A binder for this site on the DUF6270 domain-containing protein from Brachybacterium had to satisfy several kinds of chemistry at once. The edge of a β-strand offered backbone groups for hydrogen bonding, the surrounding helices and loops presented aliphatic and aromatic side chains, and charged residues lay among them. All structures described here were computer models, and every binding outcome was predicted from them rather than measured.

The target sequence was: LLVHRVIFAHRVGFVEPRQVRADLLSSVVEGARHIEFGTDEHFELWAPRAEQLRETLVSLGLFEKTLVLQVPWALVTVDGRHTPRSMGTSAAEANEAYLRYYEHLRTLGFPILELQPLGVLADPEHRWGLAPFHYTQDVYEEIVQRVLAGRDGDRG

The starting minibinder, 93 residues long, was: SAAVEIVVDLDKPDPDALRFPDDAAGEPGALFPVRLRLRDADGDEWAVVLYVIRERRGRRPRPPLLSLHPEIMPEVLEAIARRDPGVTADVPR

Backbone model:
Amino acid sequence: LLVHRVIFAHRVGFVEPRQVRADLLSSVVEGARHIEFGTDEHFELWAPRAEQLRETLVSLGLFEKTLVLQVPWALVTVDGRHTPRSMGTSAAEANEAYLRYYEHLRTLGFPILELQPLGVLADPEHRWGLAPFHYTQDVYEEIVQRVLAGRDGDRG
Amino acid sequence: SAAVEIVVDLDKPDPDALRFPDDAAGEPGALFPVRLRLRDADGDEWAVVLYVIRERRGRRPRPPLLSLHPEIMPEVLEAIARRDPGVTADVPR
């Protein structure tokens, strides 16, 4: 079943969504069924892969060091408007769809850096335009502070 | 710069699998994506991306970052690089 080969990212991509999608297109057998992120079927294929990732990271000595970033899509902009849909999905729909994926990672014991939906705002002046995941600067600074607090624990 | 790609056989784990070659993307201090291609015994394959800082010699490795929504990562990586001058973000285009 080729449809699940890139199931760890929203819309089948990880590092560079365009590049990952190009790879998928070149390797997908024509007529293969796409399984959408957020559906029960996707989660059922994804969850065992998350467990295998955990085991792999344990064997590499990286598991307790790997930090999952759980940053919700912003429901509102800094000036109080509702954020637009992105890639056909609203912020509320996206945040709901991600919940069981993050909960599964939490159950597996992944360290998680979590921001709350009420703690993030979208920036209409973001250099890439308005999207529910184009945040105000203080959101990025909070993520960095918490990532680097682990660096302060990096104690040399 | 191109993402680093590493294949991991799940039935034959190699503890050096994330040992990046010296010519990997970026200099010491670079924060860059690593695409892990995980392969099981049946030959099924999937991928995950870890964002890894290539640490300077003599320092402990920074924790890899994992994101289920990688489109946030370019701004996160740039923000890390701005605050930690020992880190250079190598964000793919």

The binder's fourth strand paired with the target's strand at Leu67 and Leu69. Its helix ran past target Trp128, Tyr140 and Val144, while its second and third strands met the target helix bearing Leu53 and Thr56. Each mutant was made from, and compared with, the best design up to that point, called the parent.

The change A79T, in the binder's helix, was predicted to leave the stability of the complex about the same. Alanine had only grazed target Tyr140 and Val144. Threonine packed against both, reached target Glu141 and hydrogen-bonded to target Gln137. The cost of removing water from its hydroxyl may have offset these gains. The parent was kept.

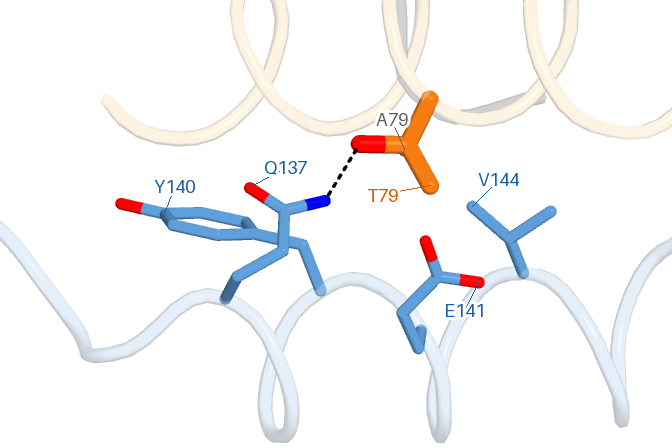
A79T beside target Gln137, Tyr140, Glu141 and Val144, with the old side chain gray, the new one orange and target residues blue. These views use one predicted model apiece and draw its polar contacts as dashes; the discussion ignores those that don't recur across predictions.

Together, E45N and L68K were predicted to destabilize the complex greatly, and the mutant could not be placed reliably on the target. Binder Glu45, in the third strand, had lacked a steady partner, but Leu68, in the loop before the helix, had nestled against target Tyr98, Tyr102 and Leu105. Burying a charge there was probably costly, although the two changes were not separated.

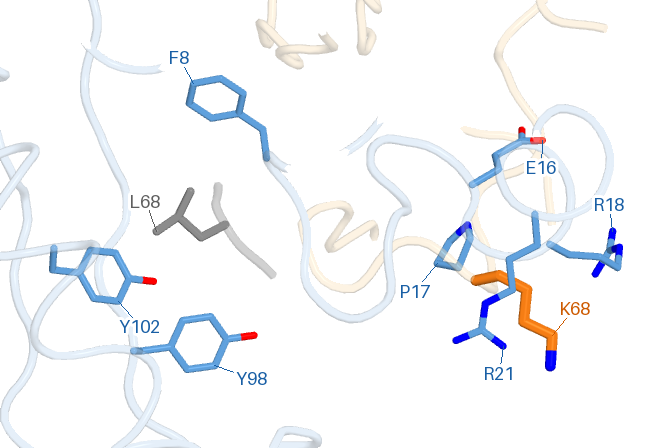
L68K laid onto the parent's pose, near target Glu16, Arg18, Tyr98 and Tyr102.

Shortening an acidic side chain in the binder's helix, E75D, was predicted to stabilize the complex. Aspartate preserved the hydrogen bond to target His126 and the salt bridge to Arg127, gave up packing on target Trp128, and added a hydrogen bond to target Tyr140. The shorter, less flexible side chain plausibly held its carboxylate better among these polar partners. This mutant became the parent.

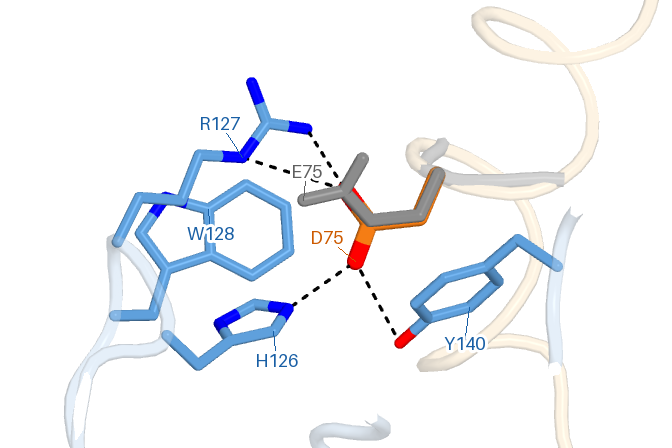
E75D among target His126, Arg127, Trp128 and Tyr140.

A large destabilization was predicted for I72R, near the start of the same helix. Isoleucine had rested on target Val71. Arginine kept that contact and hydrogen-bonded to the Val71 backbone and to target Tyr135, but the binder shifted. The new bonds apparently could not repay the cost of fitting a long, charged group into a nonpolar contact.

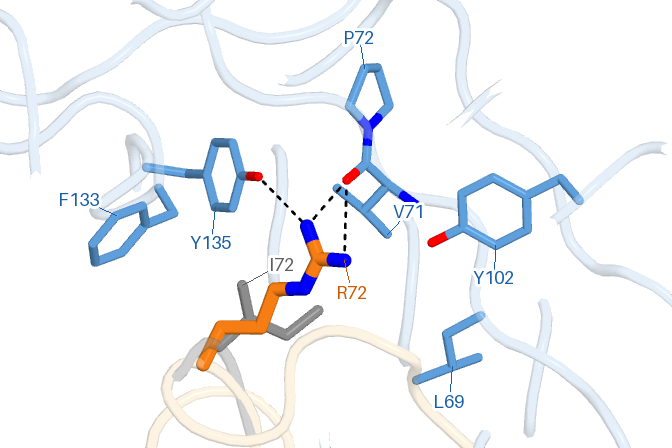
I72R with target Leu69, Val71, Phe133 and Tyr135.

The loop change L68Y was predicted to destabilize the complex severely. In this parent, leucine contacted target Trp46, Tyr98, Tyr101, Tyr102 and Leu105. Tyrosine retained only Trp46 from that group and lay against target Phe14 instead. A pocket lined with aromatic rings need not welcome another, and this one seemed to fit the smaller, branched leucine better.

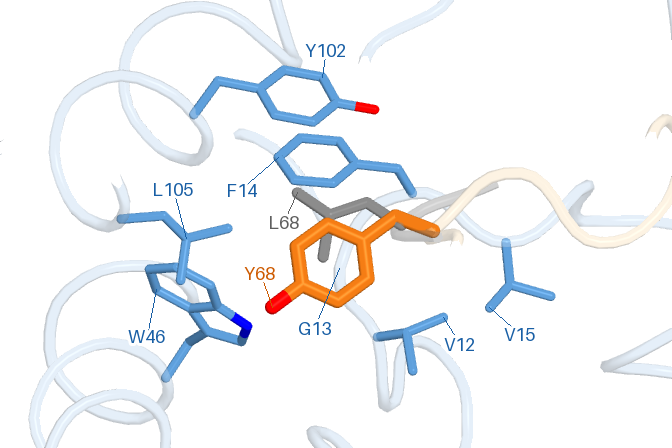
L68Y with target Phe14, Trp46, Tyr102 and Leu105.

With L50Q, in the binder's third strand, predicted stability fell sharply. Leucine had made only glancing contact with target Leu57 and Thr66, and glutamine made no lasting contact. The pose shifted, separating binder Leu38 from target Thr56 and binder Val48 from target Leu53. The leucine may therefore have supported the nonpolar packing that positioned its neighbors.

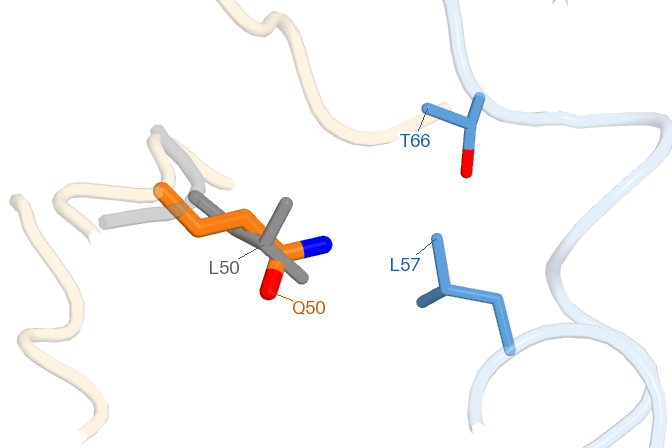
L50Q near target Leu57 and Thr66.

Removing a carboxylate from the third strand, E45A, was predicted to destabilize the complex. Glutamate had lain just within reach of target His4 and Arg5, whereas alanine had no consistent partner. Such light contacts explained little, though attraction between opposite charges can act without close packing.

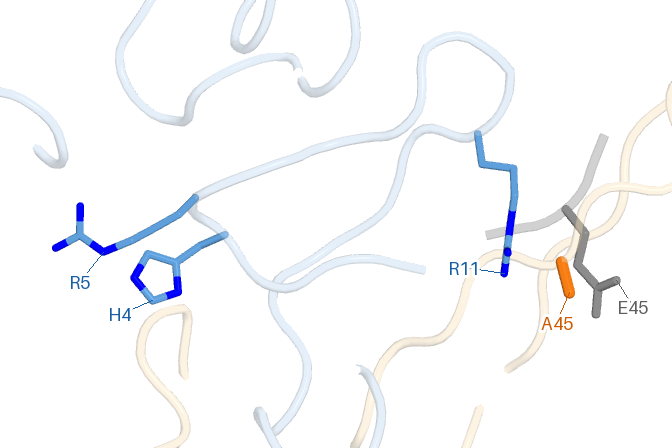
E45A near target His4, Arg5 and Arg11.

The double mutant A47S and P63M was predicted to form a more stable complex. Binder position 47, in the third strand, touched the target only lightly with either side chain. In the fourth strand, proline had packed on target Leu67 and Arg151, and methionine now lay against Gly150 and Arg151. Binder Asp84 also gained a salt bridge to that arginine. Flexible methionine may have fitted the end of the target helix better, but neither change was tested alone. Both were carried forward.

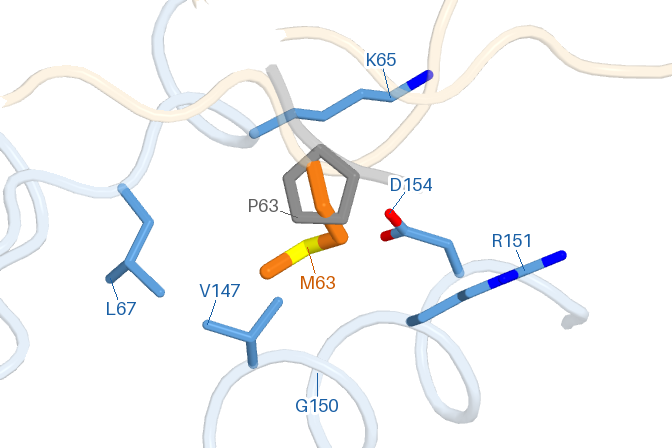
P63M with target Leu67, Val147, Gly150 and Arg151.

Combining P13Y with E45L strongly destabilized the modelled complex. Binder Pro13, in a loop, had skimmed target Ser59; tyrosine hydrogen-bonded to its backbone and packed on both Ser59 and Leu60. Binder position 45 traded a faint contact with target Arg11 for one with Arg5. The contacts did not explain the loss, which might have reflected the missing charge or a loop loosened without its proline.

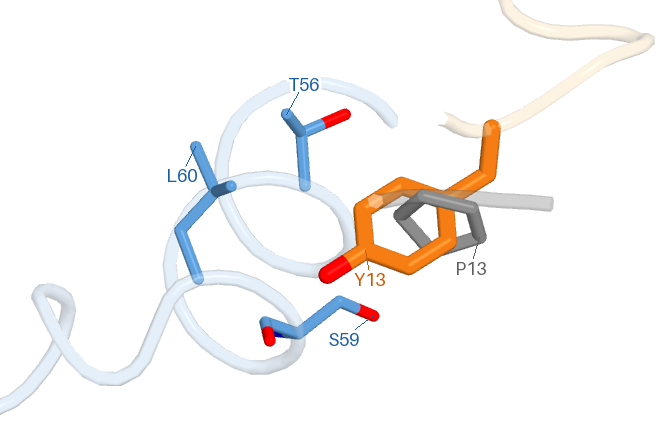
P13Y beside target Thr56, Ser59 and Leu60.

No appreciable change in stability was predicted for I53K with R83M. In the binder's helix, arginine had packed on target Val144 and Leu148, while methionine covered Glu141, Val144 and Gln145. In the third strand, lysine put a positive charge near target Arg151, which isoleucine had merely brushed. A packing gain and a repulsion may have cancelled, and the parent was retained.

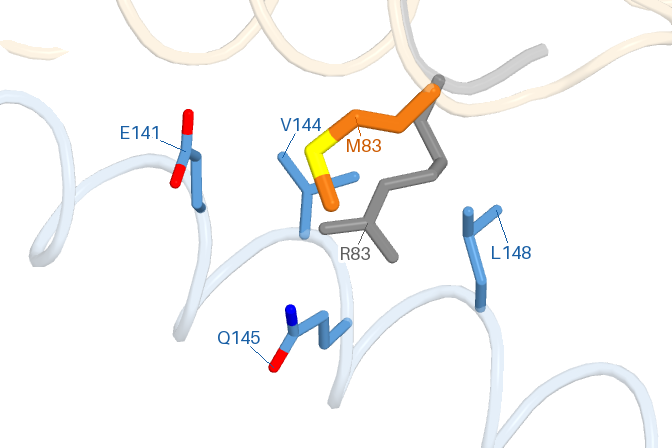
R83M against target Glu141, Val144, Gln145 and Leu148.

The pair V48I and L68Q was predicted to destabilize the complex markedly. Isoleucine in the third strand kept valine's contact with target Leu53 and added Phe14. Glutamine remained against target Tyr98 and Tyr102 but lost Leu105, and its backbone bonded to target Gly13 instead of Tyr98. A polar amide in the leucine's pocket was the likelier cause, though not an isolated one.

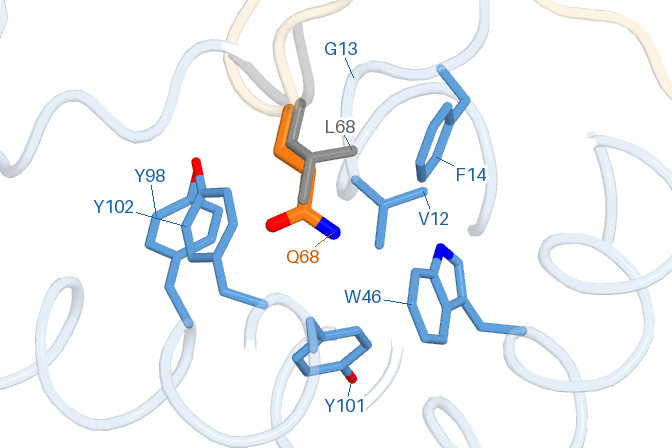
L68Q with target Gly13, Tyr98, Tyr101 and Tyr102.

When E45A was made in the current parent, it was again predicted to destabilize the complex. A marginal contact with target Arg11 disappeared, as did the packing of binder Leu10 on target Gln52. The repeated result suggested that an acid near the target's arginines was useful even without a persistent salt bridge.

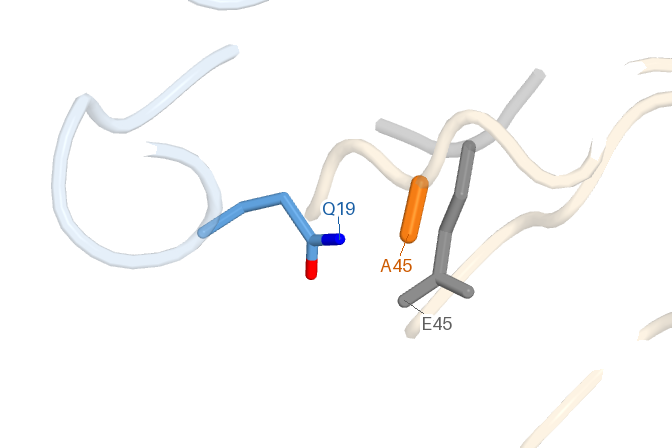
E45A with target Gln19.

Introducing R62F and P70I brought a large predicted destabilization. Phenylalanine in the fourth strand replaced a like-charge encounter with target Arg151 by packing, seemingly a good exchange. At the start of the binder's helix, however, proline's contact with target Val3 gave way to a slight touch of isoleucine on target Arg18, and the pose moved. Proline often suits a helix's first turn, so its removal may have outweighed any electrostatic relief.

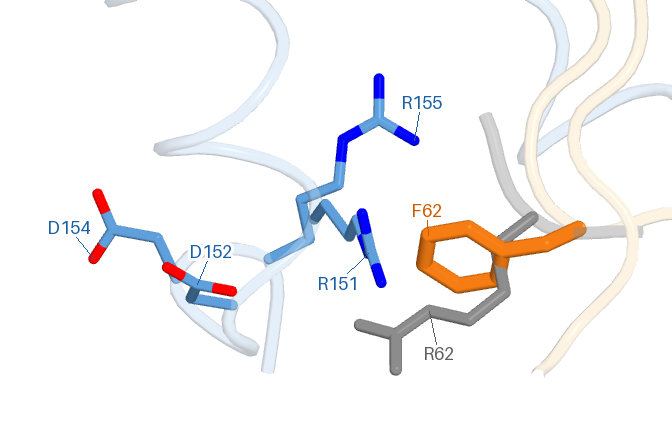
R62F near target Arg151, Asp152, Asp154 and Arg155.

The mutant carrying L68Y and A79V was predicted to form a far less stable complex. Valine packed on target Glu141 and Val144, more contact than alanine had made, but tyrosine abandoned the leucine's pocket for target Glu16. The binder shifted and its strand pairing rearranged. Since L68Y had been strongly unfavorable alone, it probably accounted for much of this loss.

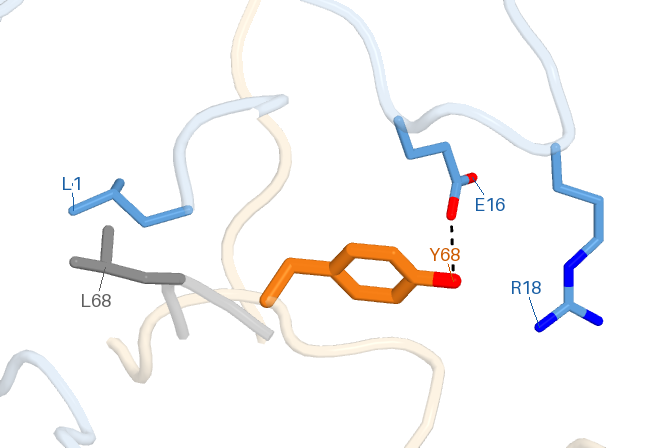
L68Y near target Leu1, Glu16 and Arg18, with the parent laid onto the mutant's pose.

Enlarging a fourth-strand side chain, L66F, was predicted to destabilize the complex. Phenylalanine kept leucine's backbone bonds to target Leu67 and Leu69 and its packing on Val68, and also reached target Leu53, Thr66 and Phe110. Yet the pose shifted, and binder His69 lost target Phe133. The ring appeared to gain local contacts at the expense of the wider fit.

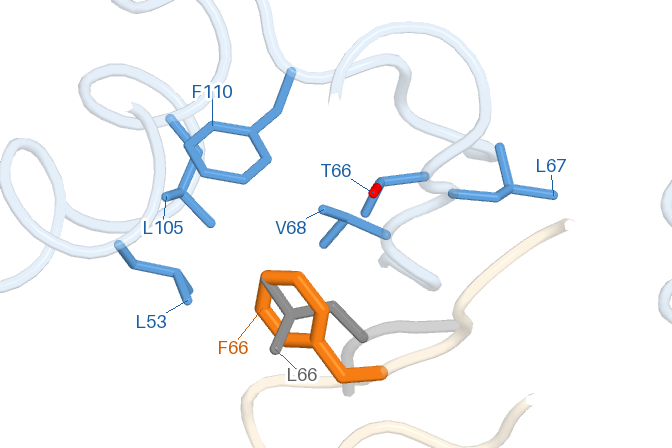
L66F among target Leu53, Thr66, Val68 and Phe110.

The changes P64A and V87I were together predicted to stabilize the complex. In the fourth strand, proline had packed on target Leu62, Lys65 and Thr66 and formed a backbone hydrogen bond with Leu67. Alanine surrendered the packing but bonded to the backbones of both Lys65 and Leu67. Unlike proline, it has an amide hydrogen to donate, which probably extended the strand pairing. Isoleucine in the fifth strand came within reach of target Leu148 and Arg151, where valine had no regular contact, and may also have contributed. This mutant became the parent.

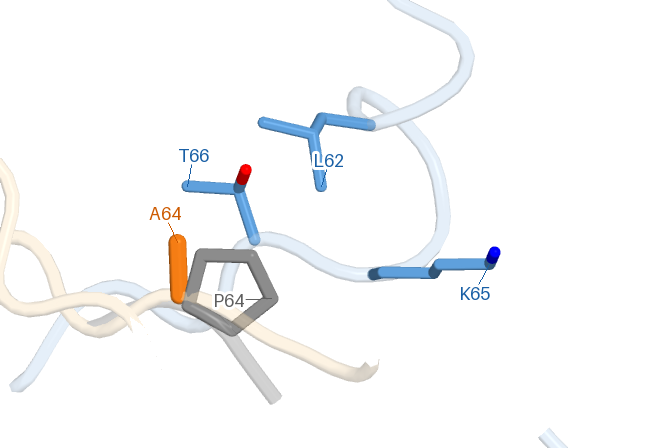
P64A beside target Leu62, Lys65 and Thr66.

Predicted stability declined when L38F was combined with A79T. In the second strand, phenylalanine added target Leu53 to leucine's contact with Thr56, and the new threonine again hydrogen-bonded to target Gln137. Meanwhile, binder Met73 lost target Leu69, and binder Arg83 lost target Val144 and Leu148. Because A79T had been neutral in an earlier parent, the bulkier ring was the more plausible cause.

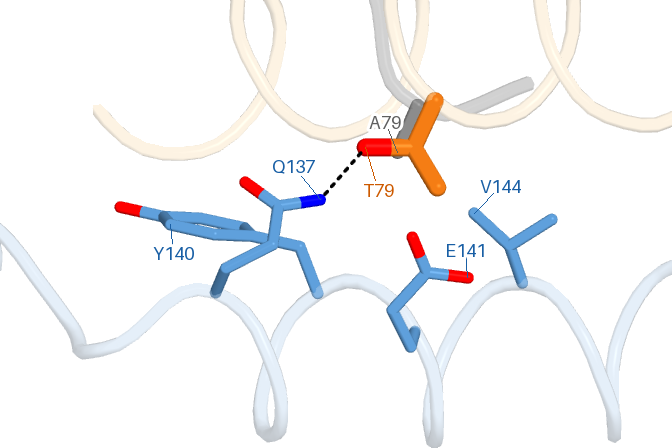
A79T with target Gln137, Tyr140, Glu141 and Val144.

Pairing H69D with A79T was predicted neither to stabilize nor to destabilize the complex appreciably. In the binder's loop, aspartate preserved histidine's hydrogen bond to target Trp73 and its contact with Tyr98, but lost packing on Trp73 and Phe133. Threonine once more bonded to target Gln137. The effects may have been small or compensating, and neither change was adopted.

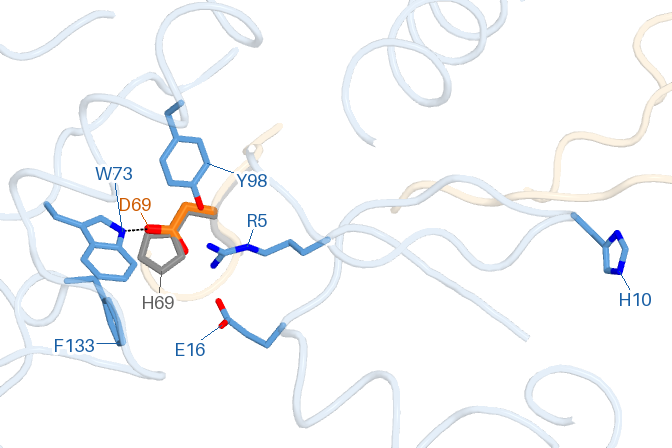
H69D near target Trp73, Tyr98 and Phe133.

The best design overall carried A47S, P63M, P64A, E75D and V87I. Its complex was predicted to be far more stable than the starting one, and its interface was modelled with confidence.

Its sequence was: SAAVEIVVDLDKPDPDALRFPDDAAGEPGALFPVRLRLRDADGDEWSVVLYVIRERRGRRPRMALLSLHPEIMPDVLEAIARRDPGITADVPR

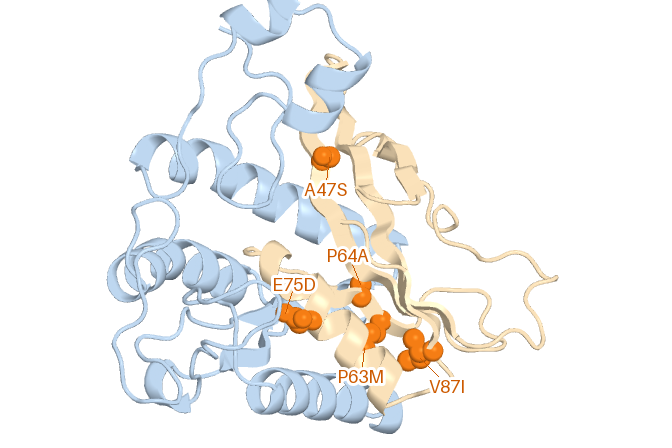
The final complex, with the target pale blue, the binder pale orange and the side chains that differ from the start as orange spheres.

The predictions favored a binder strand paired with target Lys65, Leu67 and Leu69 through the backbones of binder Ala64 and Leu66, with Met63 and Leu65 covering target Val147. Alanine at 64 offered a hydrogen bond that proline could not, although it, like Met63, was adopted alongside another change. Aliphatic side chains were preferred at binder positions 50, 66, 68 and 72, notably leucine at 68 against target Tyr98, Tyr101, Tyr102 and Leu105. Among polar groups, the models favored a short acid at binder position 75, facing target His126, Arg127 and Tyr140, and the retention of glutamate at 45. They disfavored polar or charged replacements at the aliphatic positions and aromatic rings at 66 and 68. Added contacts brought no predicted benefit when they came with a shift of the whole binder.